# Variants of a minibinder against a bacterial peroxiredoxin

The target is a peroxiredoxin from Pseudomonadota, possibly one domain of the full protein. The binding site consists of a short stretch of strand flanked by loops and part of a helix.

Target sequence: MRLFAVVLATTVAATPLAAQQTIGQPAGNFRLTDVSGKNVSLADYRGRPVVIEWNNPGCPFVQKHYNSGNMQKTQAQARAGGAVWLTVNSSAPGKQGHMTPAEAQAFVASAKATPTNYLLDPKGVVGKGYGAKTTPHLYIVDGTGRLVYQGGIDDKPTSNASDIAGARNHVLAALGEMKAGKPVSVAETRPYGCSVKYAE

Starting minibinder, 80 residues: MRAKIFRFRLKDKKGKTVYAKVIAREDGKVEIYIYVRENGKDDELDYFIMYQPGITAEELIEELEGFNLTAEEYEEEEVQ

Predicted complex (target, then binder):
Amino acid sequence: MRLFAVVLATTVAATPLAAQQTIGQPAGNFRLTDVSGKNVSLADYRGRPVVIEWNNPGCPFVQKHYNSGNMQKTQAQARAGGAVWLTVNSSAPGKQGHMTPAEAQAFVASAKATPTNYLLDPKGVVGKGYGAKTTPHLYIVDGTGRLVYQGGIDDKPTSNASDIAGARNHVLAALGEMKAGKPVSVAETRPYGCSVKYAE
Amino acid sequence: MRAKIFRFRLKDKKGKTVYAKVIAREDGKVEIYIYVRENGKDDELDYFIMYQPGITAEELIEELEGFNLTAEEYEEEEVQ
Repeated sequence: MRLFAVVLATTVAATPLAAQQTIGQPAGNFRLTDVSGKNVSLADYRGRPVVIEWNNPGCPFVQKHYNSGNMQKTQAQARAGGAVWLTVNSSAPGKQGHMTPAEAQAFVASAKATPTNYLLDPKGVVGKGYGAKTTPHLYIVDGTGRLVYQGGIDDKPTSNASDIAGARNHVLAALGEMKAGKPVSVAETRPYGCSVKYAE
Repeated sequence: MRAKIFRFRLKDKKGKTVYAKVIAREDGKVEIYIYVRENGKDDELDYFIMYQPGITAEELIEELEGFNLTAEEYEEEEVQ
């Protein structure tokens, strides 16, 4: 009596890369070079919350938060709480806010900003993969790699720095909830600012 | 949805004439298109999104001044 073994070939369908990210799902991984020449991936920071900030220094809405010191204060508080802060520049060559590594280093120094890394995405692949629409645009990835926040920095979607004092900072609120072991209560907001300067 | 459309003639810091088209929607979304007019064509320079229900021309002039754009004249209209 001969035993016949039937081998079932299982095909694993490759999931296409999402053009946007979904709250509660794994955030898309990426690898970019920072302004010092270091290769950085999102996965390198597993075990820590990661804040991802889309940046264009030429944008009046970015300048609202950097000229007031609000972005720097938000970065410092997030990092003091154990978070990683990744600032990403997706401005294409010849567009507003495009910077060389040396220019980006000079910006960080002059602004007295404290990102963990400043990352360059001149082809816009990472920005488009995240669905980054404006500068600023903020994302928070938890220590397990899941997206828990996407949107604006605060609830005052104007260019006026005078609005910052009365604003609810969505990033700090989300990080505070995560540290308390609570779900992020405002997980998605409308981003505001300048369009990201993709090559198109 | 109802919207107001504003059309500005502006000067940049260098004194060059630029234009803005602003679409202010009833839900508070404000889209600002900045462009130049050369050889009878409009060439887009920039685009912004902000949110302010009921934004007025005076408030938009202040926003545009914050962008280093000085308003010289404007028109507004309501659309359905």

The binder's fourth strand runs along the target strand G193–S195, with backbone hydrogen bonds from binder Y47, I49 and Y51 to target S195, G193 and loop residue P157, respectively. Binder F48, M50 and F67 cover a hydrophobic patch made of target P60, F61 and C194. Binder D46 forms a salt bridge with target K197, and binder E63 hydrogen-bonds to target S159. All structures and binding outcomes here are computed predictions, untested by experiment. Each mutant is compared with the parent sequence, meaning the best design up to that point.

1. Y51V is predicted to weaken binding. The binder's tyrosine lies against target P157, R190 and Y192, and with valine the complex cannot be modelled reliably. A short, branched side chain probably cannot span that loop surface, and the tyrosine stays.

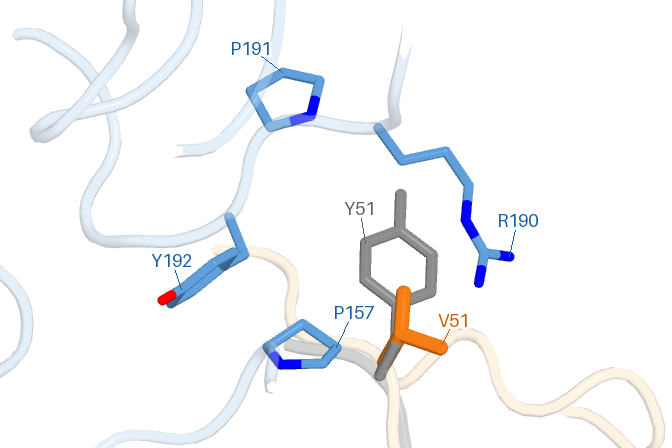
Y51V laid onto the parent's pose, with the old side chain in gray, the new one in orange and target P157, R190, P191 and Y192 in blue. Throughout, dashed lines are the polar contacts of just the one model drawn; the text follows the consensus of the predictions, so the two can differ.

2. F48S together with E63W gives a poorer predicted binder. In the parent, F48 rests on target F61 and C194 while E63 bonds to target S159; the mutant has no dependable binding position. Putting a small polar serine on a hydrophobic patch is a plausible cause, but the bulky tryptophan may contribute too.

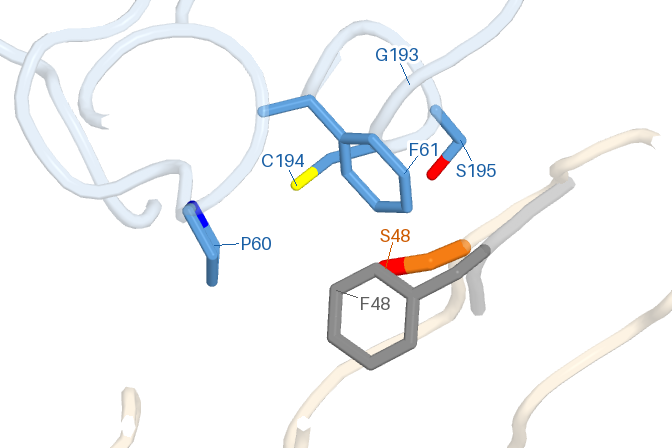
F48S beside target P60, F61, G193, C194 and S195.

3. With G66K, predicted affinity rises sharply. Glycine at this position in the binder's first helix makes no lasting contact, whereas lysine hydrogen-bonds to target S159, including its backbone, and to N160. Its long chain seems well suited to bringing an amino group to that polar loop, and replacing glycine may also steady the helix. This mutant becomes the parent sequence.

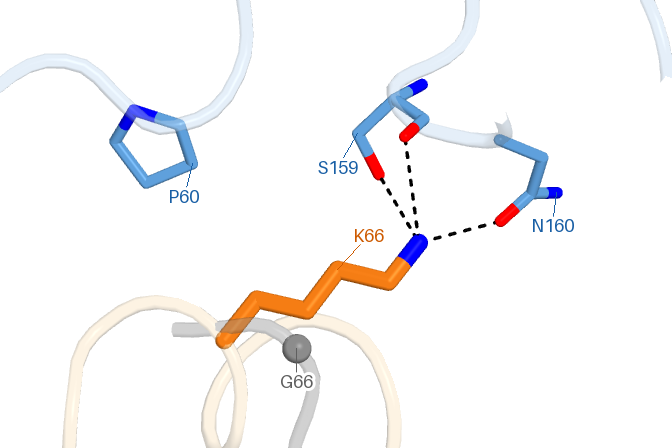
G66K with target P60, S159 and N160.

4. The Y47F mutant is predicted to bind more weakly. Phenylalanine keeps the tyrosine's backbone hydrogen bonds and packing with target S195, so the local contacts do not explain the result. Farther along the strand, binder Y51 loses its packing against target Y192, which may reflect a small change in how the binder sits.

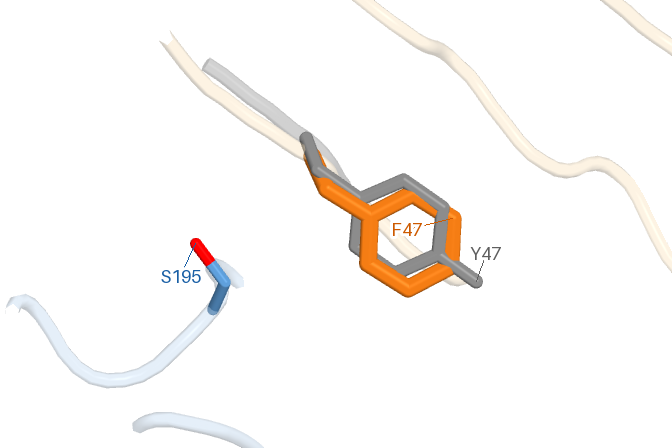
Y47F next to target S195.

5. K66A is predicted to be very damaging. The lysine's hydrogen bonds to target S159 and N160 disappear, and alanine only grazes target P60 and S159. Since alanine is an excellent helix former, the advantage of lysine probably lies mainly in those polar contacts rather than in helix stability.

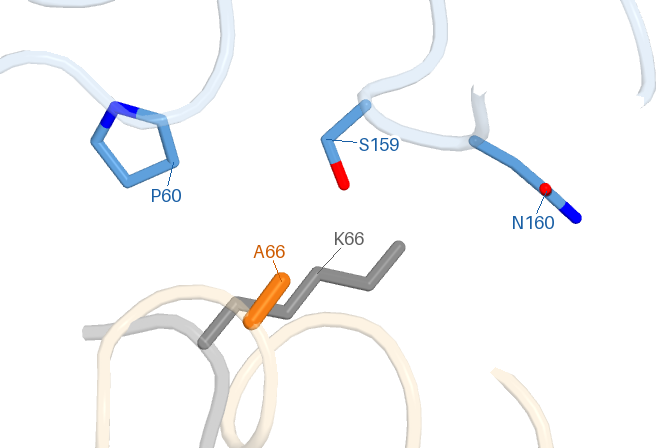
K66A facing target P60, S159 and N160.

6. Combining Y47I and I49G makes predicted affinity fall steeply. These binder positions pair with target S195 and G193 through the backbone, and after the edits no convincing bound arrangement emerges. Both new residues could make the same bonds in principle, but glycine may leave the strand too flexible. Loss of the tyrosine's packing on S195 could also matter, and the two effects cannot be separated.

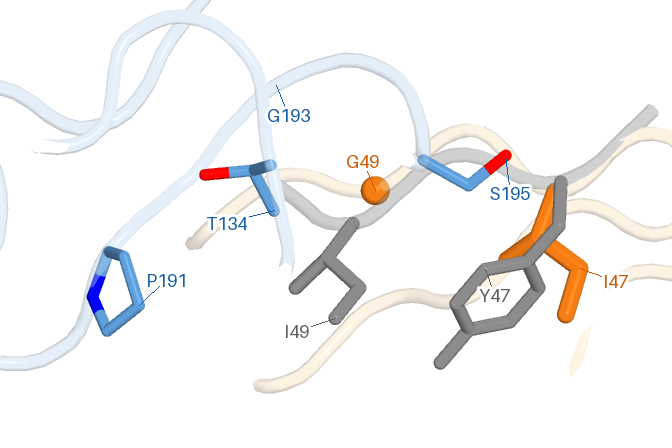
Y47I and I49G superimposed on the parent's pose, with target T134, P191, G193 and S195.

7. Y51R yields a much poorer predicted binder. Arginine retains the backbone bond and packing with target P157 but gives up the tyrosine's packing against R190 and Y192. It also brings a positive charge close to target R190, so repulsion probably compounds the loss of the ring.

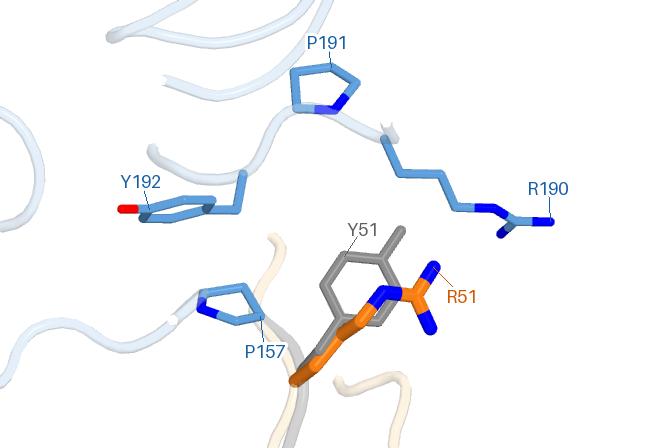
Y51R among target P157, R190, P191 and Y192.

8. The pair M50I and F67Y is predicted to weaken binding greatly. Binder M50 normally leans on target F61, and F67 on both P60 and F61, but the mutant cannot be placed on the target with any certainty. A branched isoleucine or an added hydroxyl might fit this nonpolar surface badly, although neither edit is tested alone.

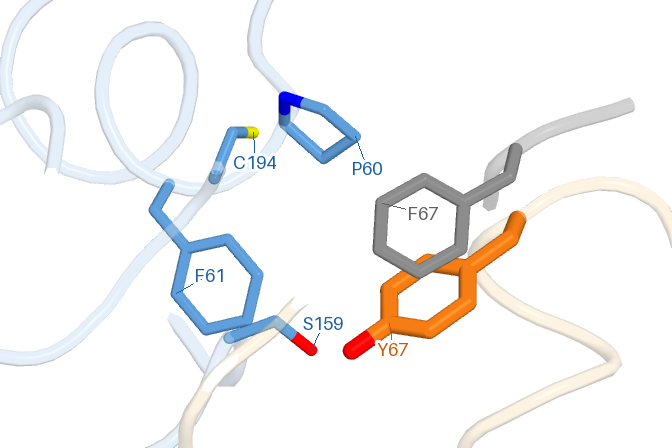
F67Y with target P60, F61, S159 and C194.

9. With Y51F, the binder is predicted to bind far more weakly. Phenylalanine makes the same backbone bond to target P157 and still lies against P157, R190 and Y192, yet the binder shifts on the target. The tyrosine hydroxyl appears to matter, though no specific contact shows why.

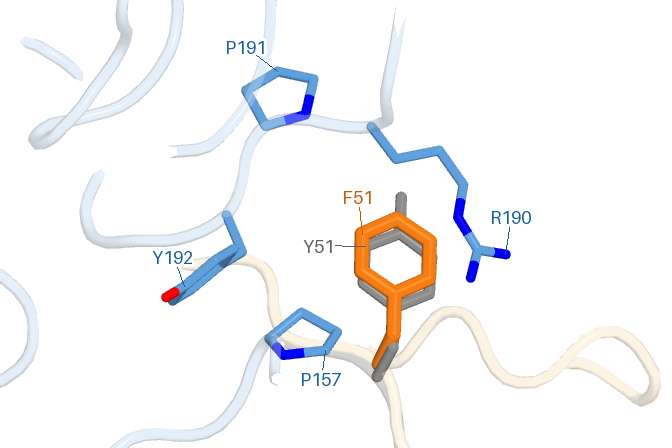
Y51F against target P157, R190, P191 and Y192.

10. E63I is predicted to be tolerated, with binding about unchanged. The glutamate's hydrogen bond to target S159 gives way to a glancing contact from isoleucine. That bond seems dispensable, perhaps because binder K66 engages the same loop. With nothing gained, the parent sequence keeps E63.

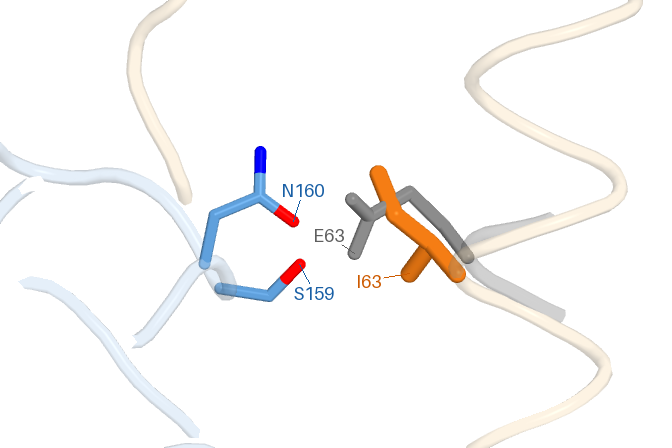
E63I near target S159 and N160.

11. Together, D43R and E62G are predicted to strengthen binding. Neither position, in the binder's fourth strand and first helix respectively, has a persistent target contact before or after, so contacts offer no explanation. The edits make the binder less negative, which might act at longer range or within its own fold, but neither can be credited separately. Both pass into the parent sequence.

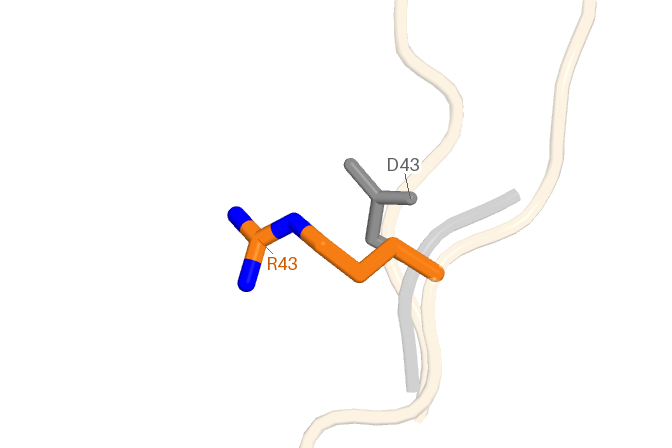
D43R, with no target residue close enough to be drawn.

12. Predicted affinity falls with E63W alone. Tryptophan keeps a hydrogen bond to target S159 and adds packing against target F61. However, binder K66 loses a hydrogen bond to S159 and binder F67 loses its contact with F61. The large ring appears to win its place at its neighbours' expense, a cost not evident with the smaller isoleucine.

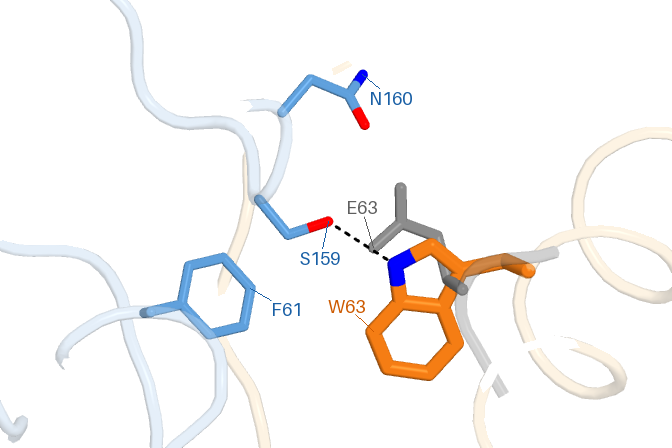
E63W alongside target F61, S159 and N160.

13. Y51F, now made in the parent carrying R43 and G62, is predicted to be damaging again, though less severely. The backbone bond to target P157 and the packing against P157, R190 and Y192 all survive. The preference for tyrosine thus holds in both backgrounds, still without an explanation in the contacts.

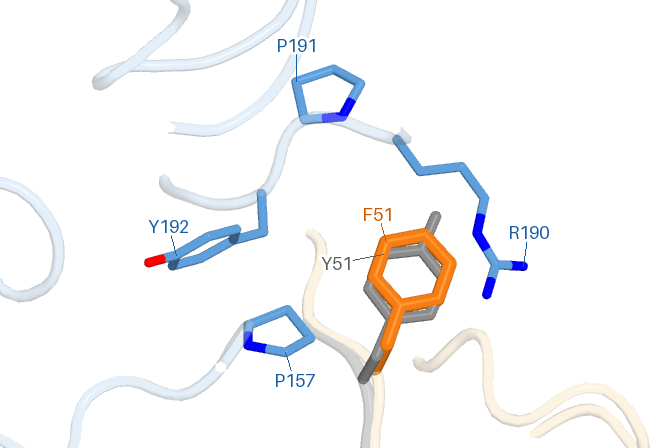
Y51F with target P157, R190, P191 and Y192 around it.

14. D27N leaves predicted affinity essentially where it was. This binder loop residue only brushes target R190, whether it is aspartate or asparagine. Its negative charge apparently contributes little at the rim of the interface, and the edit is not carried forward.

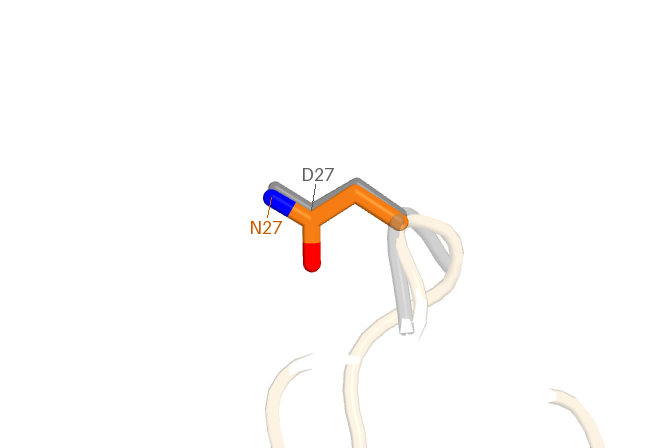
D27N, with no target residue near enough to appear.

15. The mutant bearing Y51W and K66M is predicted to bind much more weakly. Tryptophan keeps the contacts with target P157 and R190 and gains a hydrogen bond to the P191 backbone, but no longer lies against Y192. Methionine only skims target P60 and S159, losing the lysine's bonds to S159 and N160, while binder E63 picks up a bond to the S159 backbone. Given K66A, losing the lysine probably accounts for part of the drop; the tryptophan's own effect is unresolved.

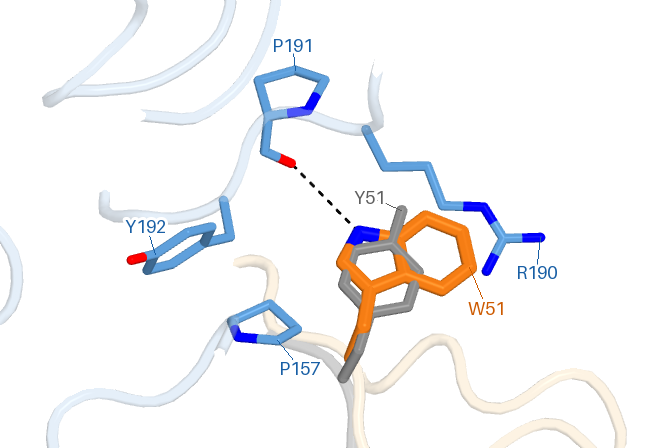
Y51W beside target P157, R190, P191 and Y192.

16. M50Q is predicted to be roughly neutral. Glutamine rests against target F61 as methionine does, which suggests that an unbranched chain of similar length can serve here even with a polar tip. The parent sequence retains M50.

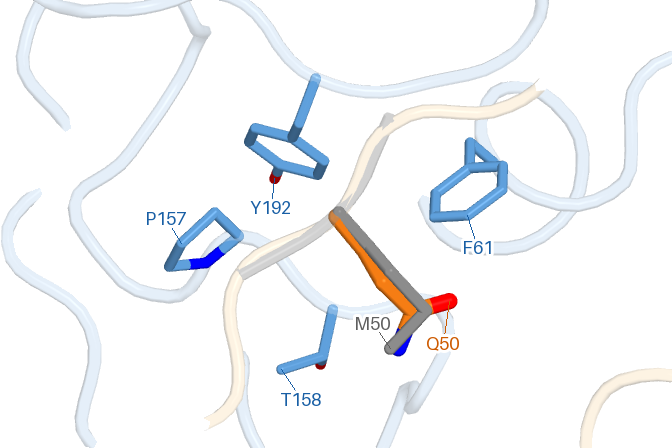
M50Q with target F61, P157, T158 and Y192.

17. The F48V mutant is predicted to bind more tightly. In the parent, F48 contacts target C194, whereas valine contacts target F61. Binder F67 makes the opposite exchange, leaving F61 for C194. The smaller side chain may let the two positions share the hydrophobic patch more comfortably, and unlike the serine tried earlier, valine is nonpolar and favors strands. The edit is kept.

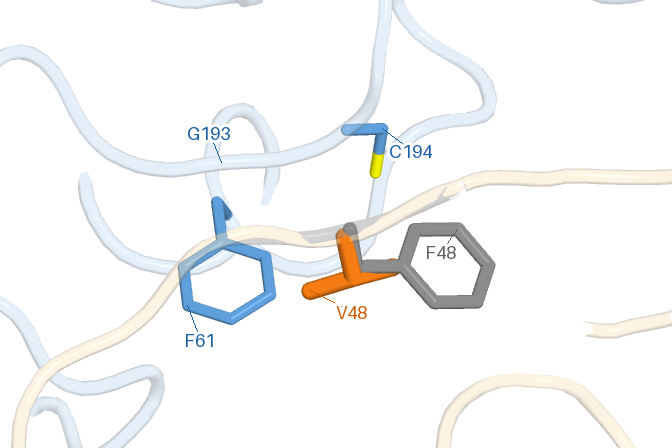
F48V next to target F61, G193 and C194.

The best design overall carries D43R, F48V, E62G and G66K. It is a far better predicted binder than the starting design, and its interface is modelled with confidence.

Final sequence: MRAKIFRFRLKDKKGKTVYAKVIAREDGKVEIYIYVRENGKDRELDYVIMYQPGITAEELIGELEKFNLTAEEYEEEEVQ

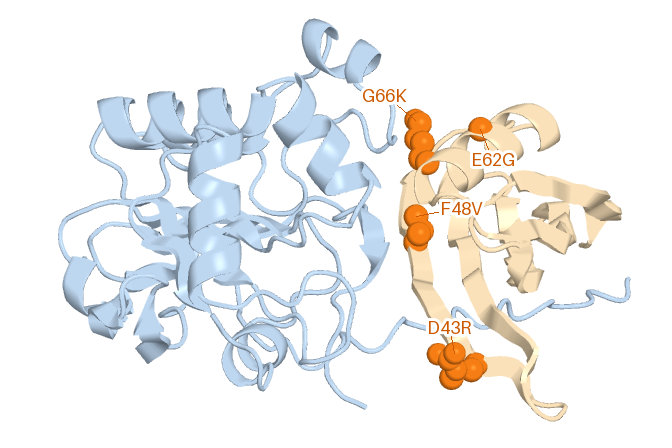
The final complex, with the target in pale blue, the binder in pale orange and side chains that differ from the start as orange spheres.

For this target, the predictions favor a binder strand whose positions 47, 49 and 51 make backbone hydrogen bonds with target S195, G193 and P157. Tyrosine is preferred at binder 47 and 51, where even phenylalanine is poorer, and valine or arginine at 51 is also unfavorable. The salt bridge from binder D46 to target K197 persists, although no mutant tests it. The largest predicted gain comes from lysine at binder 66, which reaches target S159 and N160 and, in the final design, also lies against P60.

Over target P60, F61 and C194, the favored combination is valine at binder 48, phenylalanine at 67, and methionine or glutamine at 50. Binder 63 accepts glutamate or isoleucine, and R43 with G62 helps as a pair without steady target contact. The predictions argue against a positive charge at 51 beside target R190, a bulky tryptophan at 63 and removal of the lysine at 66. Serine at 48, isoleucine at 47 with glycine at 49, and isoleucine at 50 with tyrosine at 67 also look unfavorable, though that evidence comes only from double mutants.